# Fitting an antibody to a helix and strand face of acylphosphatase

How can one binder cover a greasy patch and satisfy the mixed charges beside it? On this acylphosphatase from Bdellovibrionota, nonpolar side chains from a helix and neighboring strands lie close to acidic and basic ones. Burying the nonpolar groups is generally favorable, while burying a charge without a partner is costly.

Target sequence: MLQMTLIIKGKVQRVGFRYSVVDFVHSEKLPIVGHVRNMPDGSVHVIAQGDIEALKELHRFCTKGPPRAEVREVEQDLIQINKAEFSDFVVLAD

Starting antibody Fv: VH: QVQLVQSGAEVKKPGASVKVSCKASGYTFRINFLNWVRQATGQGLEWMGGMNLNKGKTGYAQKFQGRVTMTTNTAISTAYMELSSLRSEDTAVYYCVRLAHWLDVTPDDKLPFPWGQGTLVTVSS VL: QSVLTQPPSASGTPGQRVTISCSGSSSNSRGYLTSWYQQLPGTAPKLLIYSNDDRPSGVPDRFSGSKSGTSASLAIGGLQSEDEADYYCAAQDVLNQVNYVFGGGTRLTVL

Structure prediction before any mutation:
Amino acid sequence: MLQMTLIIKGKVQRVGFRYSVVDFVHSEKLPIVGHVRNMPDGSVHVIAQGDIEALKELHRFCTKGPPRAEVREVEQDLIQINKAEFSDFVVLAD
Amino acid sequence: QVQLVQSGAEVKKPGASVKVSCKASGYTFRINFLNWVRQATGQGLEWMGGMNLNKGKTGYAQKFQGRVTMTTNTAISTAYMELSSLRSEDTAVYYCVRLAHWLDVTPDDKLPFPWGQGTLVTVSS
Amino acid sequence: QSVLTQPPSASGTPGQRVTISCSGSSSNSRGYLTSWYQQLPGTAPKLLIYSNDDRPSGVPDRFSGSKSGTSASLAIGGLQSEDEADYYCAAQDVLNQVNYVFGGGTRLTVL
Repeated sequence: MLQMTLIIKGKVQRVGFRYSVVDFVHSEKLPIVGHVRNMPDGSVHVIAQGDIEALKELHRFCTKGPPRAEVREVEQDLIQINKAEFSDFVVLAD
Repeated sequence: QVQLVQSGAEVKKPGASVKVSCKASGYTFRINFLNWVRQATGQGLEWMGGMNLNKGKTGYAQKFQGRVTMTTNTAISTAYMELSSLRSEDTAVYYCVRLAHWLDVTPDDKLPFPWGQGTLVTVSS
Repeated sequence: QSVLTQPPSASGTPGQRVTISCSGSSSNSRGYLTSWYQQLPGTAPKLLIYSNDDRPSGVPDRFSGSKSGTSASLAIGGLQSEDEADYYCAAQDVLNQVNYVFGGGTRLTVL
């Protein structure tokens, strides 16, 4: 099982980004758990745990974002983990 | 326009070394995965090794471990591949290339994946 | 390290759909992503498909890629005489962001 961390930079807050990520995971029925949140520096952070095929689809979505977003940079990291550490994929409030 | 321009053809004797250069234009090395691939006449493509320039990581194919060194000079946007202890079976065209990588991120999906023009290295006595 | 196996040759007639397979040993749940390259005679290869099924700008949509388990496929619909070339699959290990491997190549003949 893999964990992907994304740091998404650009015009990405107050454009429906976080909710569009959760909607994408659920509507596509991706077997992904984790969360998405806004950060004080204006970026959006994603922690996603799942298989590579699911994480690839989420990564692709996040490089474009919803129509009102302007994604300028995505920083990513990928590590191997033993088991899922979350039960669902949700927005974390901040 | 993105281009990879390599040094010219080389003729070497067995046991010598060769160092092939690759100058990049239109790219920054900070965000690129740069690779070296060779092809002997009438043969398939053979990955030799590559660099993740963003993380400063280099990897070599097991076959070339101990004989190949890949380096960069970022001030002049140039990468190098050096292959030592040359044998006749090392006769091939050597390419520098940006091979496609799913983590090679650009929001506009127009990131080019150029191949250098190739450098023929001939190893003969 | 992965080994990618392709048939050494394939053939079809103009207008047909041809598939080229690429089989690799999977390293468990770690997985890998497949790319496809076309090499016309006397030229450097060019990218057709990356990340299993993504098509870069400028590649006709009659080229498509897929992957199921450890097996990947390149499909060429509406086969044309200019599709006669060598086709290579390649794999990248998703955790090792550097390592790459090519299959042995498939020579496609258009009859």

Residues are numbered sequentially along each chain, and binder residues are marked heavy or light. Every structure here is a prediction, and every verdict on binding is drawn from those predictions, with nothing measured.

In the starting design, which is the first lead, heavy Trp102 rests against the target's Met4, Ile52, Lys56, His59 and Leu78. Light Leu33, Val94 and Leu95 add nonpolar contacts, and light CDR-L2 meets the helix's charges. Each candidate is built from the current lead and compared with it.

## The CDR-H3 loop and the light chain around it

What happens when heavy L103R, heavy D109L and light N52D are combined? The candidate comes out behind in the prediction. In the current lead, heavy Leu103 lies against the target's Gln76 and forms a backbone hydrogen bond to it, heavy Asp109 pairs with target Lys64, and light Asn52 hydrogen-bonds to target Glu53. The candidate has no reliable pose. Losing a salt bridge and placing an acid beside Glu53 are plausible costs, but the swaps cannot be judged separately.

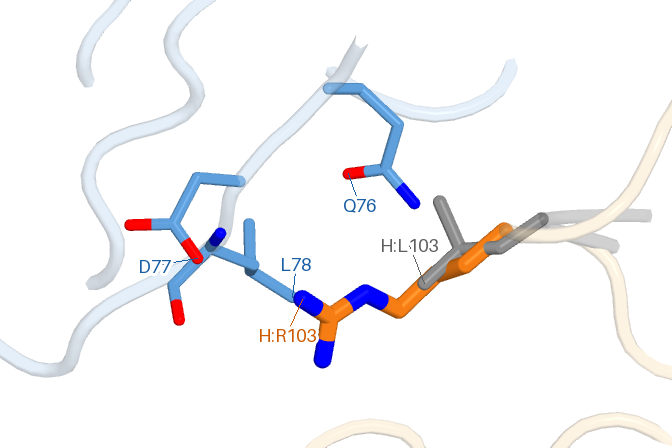
Heavy L103R near target Gln76, Asp77 and Leu78, with the old side chain gray, the new one orange and target residues blue. These views use one predicted model apiece and draw its polar contacts as dashes; the text counts only contacts that most of the models share.

Does light R30S, in CDR-L1, make a difference? It is predicted to be neutral. Neither arginine nor serine holds a steady contact with the target. Elsewhere, heavy Trp102 gains a backbone hydrogen bond to target His59, while contacts with target Thr63, Val71 and Ile79 drop away. The charge seems dispensable, and the current lead stays.

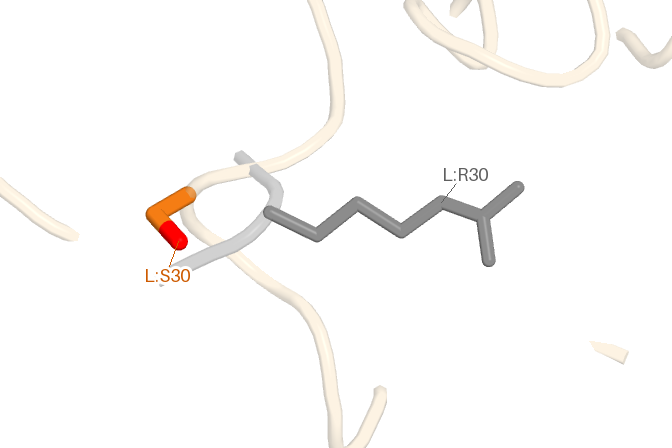
Light R30S, with the old binder laid onto the new pose and no target residue close enough to draw.

How do heavy P107G, light D53N and light L95E fare together? They are predicted to be deleterious. Beforehand, heavy Pro107 touches target Val71, light Asp53 forms a salt bridge with target Lys56, and light Leu95 nestles against target Leu2, Leu78 and Ile79. Afterward the model cannot place the binder with confidence. A glutamate among nonpolar residues is one suspect, although a looser loop or the lost charge could also matter.

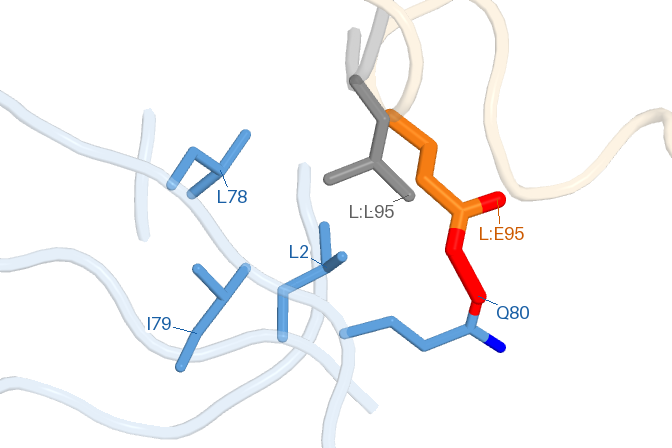
Light L95E beside target Leu2, Leu78, Ile79 and Gln80.

What does heavy L103F do alone? This candidate comes out ahead in the prediction and becomes the current lead. Phenylalanine keeps leucine's contact with target Gln76 but not the backbone hydrogen bond. Heavy Trp102 now reaches Gln76 too, and heavy Pro107 leaves target Val71. Adjacent aromatic rings may cover this stretch of strand well enough to outweigh those losses.

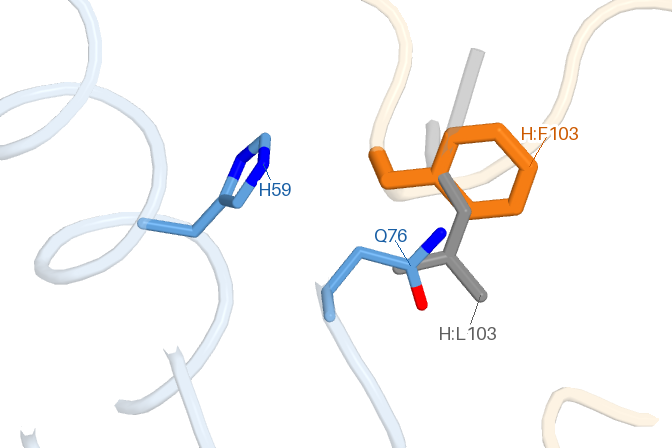
Heavy L103F with target His59 and Gln76.

What is the effect of heavy W102Y, one position earlier? The swap is predicted to be deleterious. In the current lead, tryptophan spans the target's Met4, Lys56, His59, Gln76 and Leu78. Tyrosine rests only on Ile52, although heavy Phe103 picks up Leu78. The smaller ring probably cannot bridge helix and strands as the indole does.

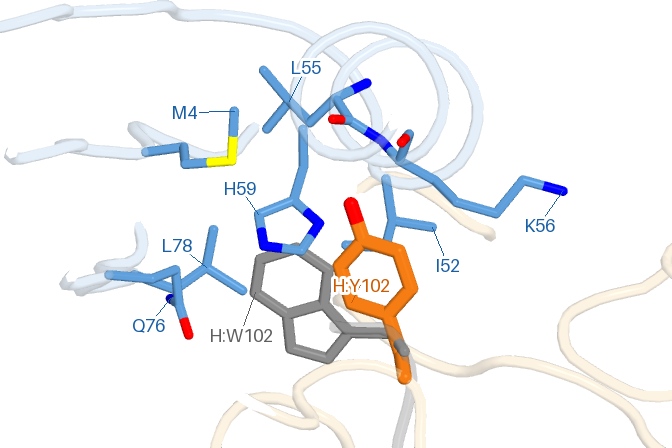
Heavy W102Y among target Met4, Ile52, Leu55, Lys56, His59, Gln76 and Leu78.

Where do heavy F103L, light D54P and light V94G leave the design? It falls far behind in the prediction. The swaps remove the ring on target Gln76, the acid paired with target Arg60, and the valine against target Ile52 and Leu78. No trustworthy pose remains. The first swap undoes an earlier gain, but the individual shares of this loss are unknown.

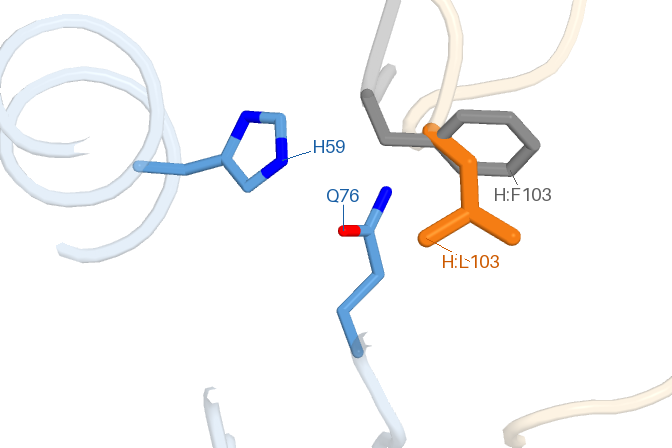
Heavy F103L next to target His59 and Gln76.

## The light loops and the charged helix

Does it matter if light S29D adds an acid to CDR-L1? The prediction is essentially unchanged. Like serine, aspartate has no lasting contact with the target, so the charge apparently finds neither a partner nor a conflict. The swap is not kept.

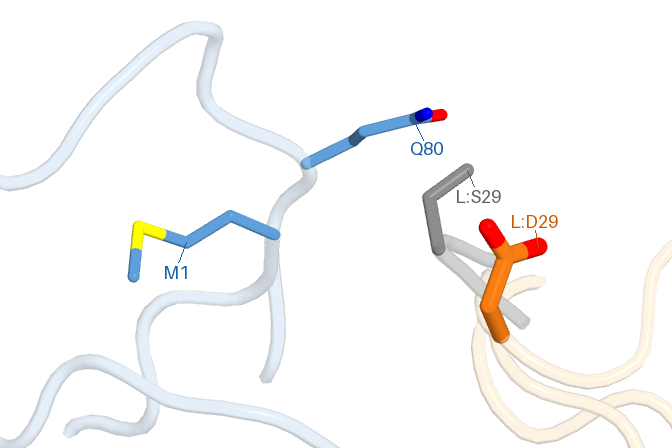
Light S29D with target Met1 and Gln80.

What follows from light S29M, S51D and D53Y together? The set is predicted to be beneficial, and the current lead now carries all three along with heavy Phe103. Light Ser51 offered a backbone hydrogen bond to target Lys56, whereas Asp51 lies against that lysine and forms salt bridges with both it and Arg60. Light position 53 gives up its own bridge to Lys56, with tyrosine just grazing target Glu53. Light Met29 makes no steady contact.

Elsewhere, light Gln97 gains a hydrogen bond to target Gln76, and light Asp54 comes close to the like charge of target Glu57. Moving an acid to where it reaches both basic residues is a reasonable explanation for the gain, though no swap is isolated.

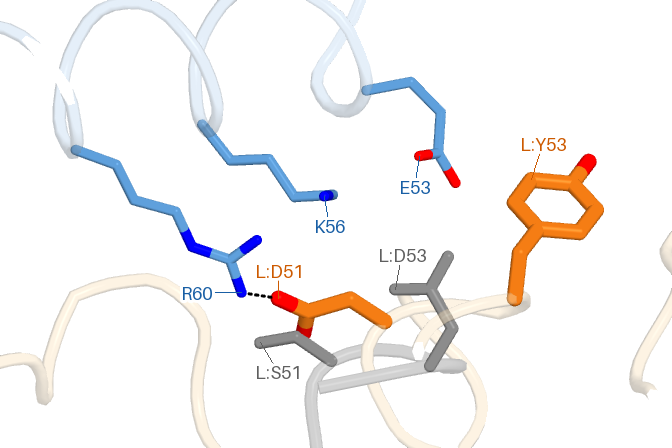
Light S51D and D53Y facing target Glu53, Lys56 and Arg60.

How does the design respond to heavy F103L, light L33Y and light D51E? The combination is predicted to be strongly deleterious. The current lead has heavy Phe103 on target Gln76, light Leu33 on target Ile52, and light Asp51 paired with target Lys56 and Arg60. The candidate has no dependable pose. Glutamate keeps the charge but may overreach, tyrosine may crowd Ile52, and the ring at heavy 103 is lost again. Any of these could contribute.

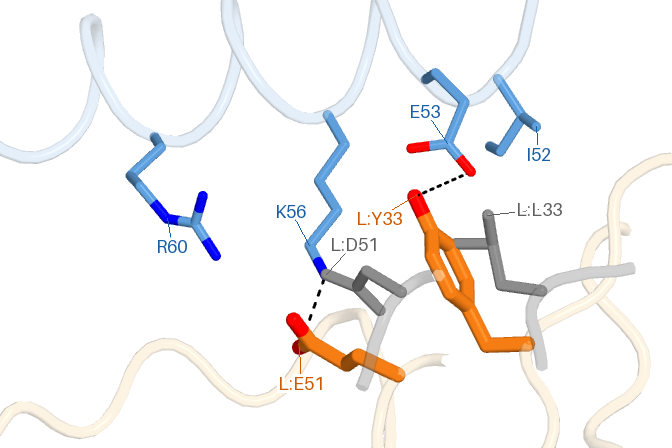
Light D51E and L33Y near target Ile52, Glu53, Lys56 and Arg60.

## The heavy loops across helix and strands

What does heavy W102Y do with the revised light chain? It comes out far behind in the prediction. Tryptophan here contacts target Met4, Ile52, Lys56, His59, Gln76 and Leu78, while tyrosine leaves the binder without a well-defined placement. Seeing a loss in both backgrounds supports the idea that the broad indole anchors the interface.

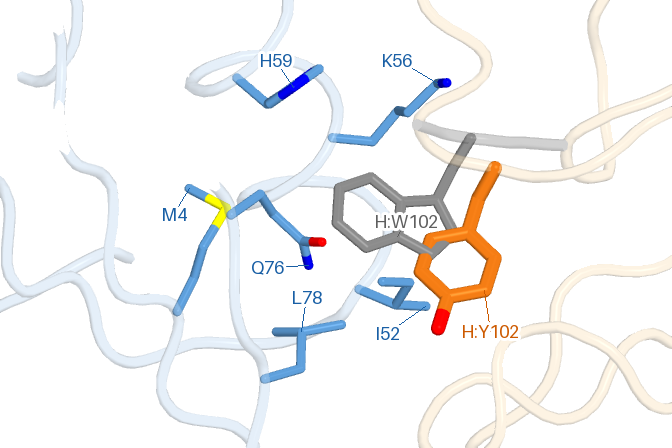
Heavy W102Y with target Met4, Ile52, Lys56, His59, Gln76 and Leu78.

What about heavy H101K, next door? A large loss is predicted. Heavy His101 has no steady target contact, yet with lysine the pose becomes uncertain. The contacts do not explain this, though histidine may help shape the loop that presents heavy Trp102.

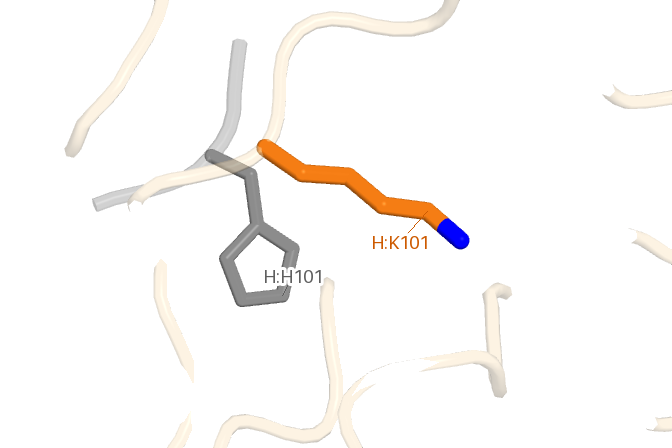
Heavy H101K, with no target residue near enough to show.

How do heavy W102F, light Q92L and light Q97S compare with the current lead? They finish far behind in the prediction. Heavy Phe102 keeps target Met4, Ile52, Lys56 and Leu78, and adds Leu55 and a backbone hydrogen bond to Lys56. It loses His59 and Gln76, while heavy Phe103 picks up target Met4, His59 and Asp77.

On the light chain, Ser97 lacks glutamine's hydrogen bond to target Gln76, and position 92 makes no steady contact either way. Light Asp54 parts from target Lys56 and Glu57, and light Leu95 from target Leu78. The result fits a preference for tryptophan without isolating it, and shows that new contacts need not mean better predicted binding.

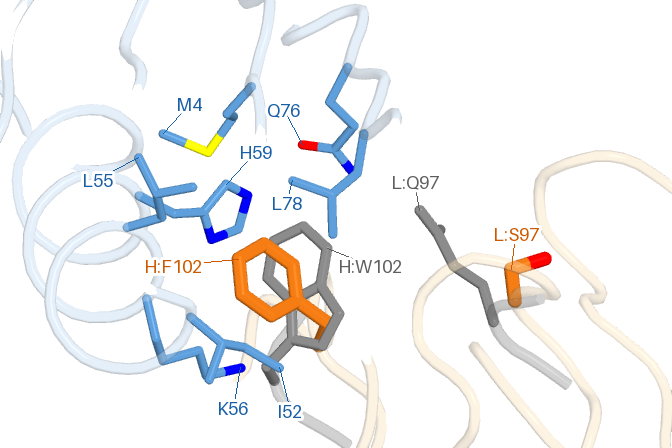
Heavy W102F and light Q97S with target Met4, Ile52, Leu55, Lys56, His59, Gln76 and Leu78.

What comes of heavy K55H, heavy V105Q and light Q97I? The prediction marks them as strongly deleterious. In the current lead, heavy Lys55 of CDR-H2 pairs with target Asp77, lies against Gln76 and hydrogen-bonds to its backbone. Heavy Val105 touches target Thr63, and light Gln97 bonds to Gln76. The candidate yields no credible pose. Histidine is shorter than lysine and mostly uncharged, and isoleucine's side chain cannot hydrogen-bond, so the strand may lose its polar partners. The valine swap could also contribute.

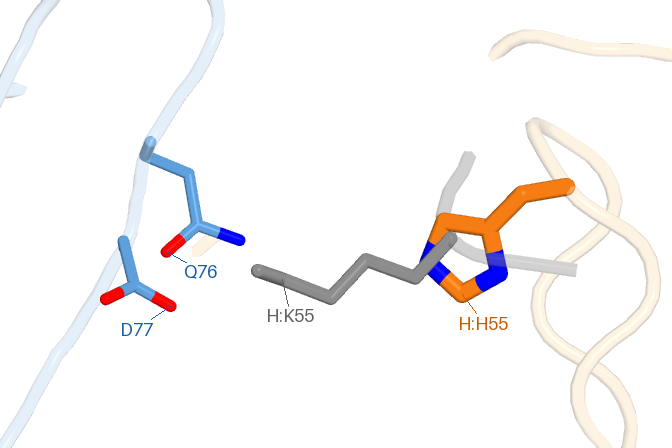
Heavy K55H near target Gln76 and Asp77, with the variant laid onto the earlier design's pose.

What happens with heavy V105M by itself? It lands far behind in the prediction. Valine sits against target Thr63, but methionine finds no steady contact. Heavy Trp102 trades target Gln76 for Leu55, heavy Phe103 gains target Leu78, light Asp51 loses target Arg60, and light Asp54 moves away from target Glu57. These scattered changes suggest that compact, branched valine helps seat the whole binder.

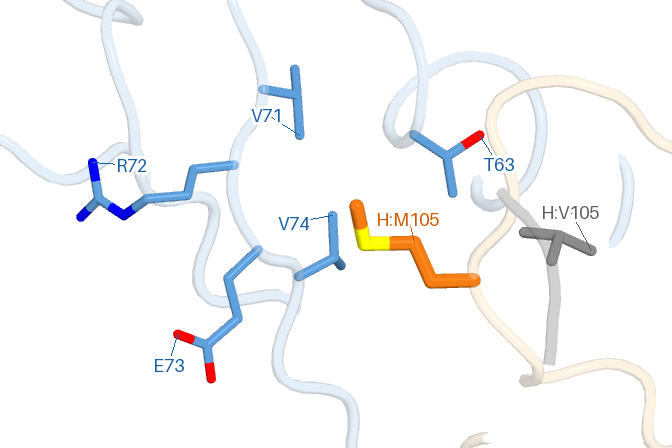
Heavy V105M with target Thr63, Val71, Arg72, Glu73 and Val74, the old binder laid onto the new pose.

And what is the effect of heavy F33L, in CDR-H1? The swap is predicted to be strongly beneficial and is kept. Neither side chain steadily touches the target, and the only contact change is that light Asp51 loses its salt bridge to target Lys56. That does not account for the gain. A smaller side chain might let the neighboring loops settle better, but this is conjecture.

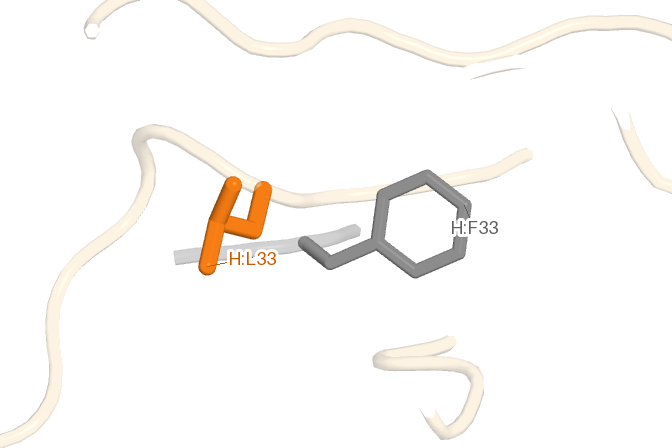
Heavy F33L, with no target residue within drawing range.

## The complete interface

The best design overall carries heavy F33L and L103F with light S29M, S51D and D53Y. It comes out far ahead of the start in the prediction, with a confidently modelled interface.

Final sequences: VH: QVQLVQSGAEVKKPGASVKVSCKASGYTFRINLLNWVRQATGQGLEWMGGMNLNKGKTGYAQKFQGRVTMTTNTAISTAYMELSSLRSEDTAVYYCVRLAHWFDVTPDDKLPFPWGQGTLVTVSS VL: QSVLTQPPSASGTPGQRVTISCSGSSSNMRGYLTSWYQQLPGTAPKLLIYDNYDRPSGVPDRFSGSKSGTSASLAIGGLQSEDEADYYCAAQDVLNQVNYVFGGGTRLTVL

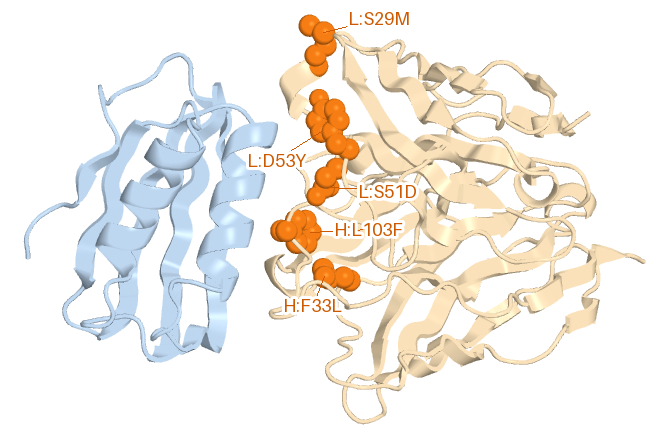
The whole final complex, with the target pale blue, the binder pale orange and side chains that differ from the start as orange spheres.

## What this target wants from a binder

The predictions favor tryptophan at heavy 102, spanning the target's Met4, Ile52, Lys56, His59, Gln76 and Leu78. They also favor phenylalanine at heavy 103 against Gln76 and compact valine at heavy 105 against Thr63. Light Leu33, Val94 and Leu95 complete the nonpolar cover around target Ile52, Leu2, Leu78 and Ile79, though none is tested alone.

Around that core, the favored design matches the polar groups. Light Asp51 and Asp54 serve target Arg60, with Asp54 also pairing with Lys56, and neutral light Asn52 and Tyr53 hydrogen-bond to target Glu53. Heavy Lys55 meets target Asp77, and light Gln97 bonds to target Gln76. Support for these choices comes from modelled contacts and grouped swaps.

The predictions argue against a smaller ring at heavy 102, methionine at heavy 105 and lysine at heavy 101. More tentatively, they discourage charges on the nonpolar patch and the removal of salt bridges without replacement. Residues without steady target contacts also deserve attention: light 29 and 30 tolerate the swaps tried, but the predictions strongly favor keeping histidine at heavy 101 and placing leucine at heavy 33.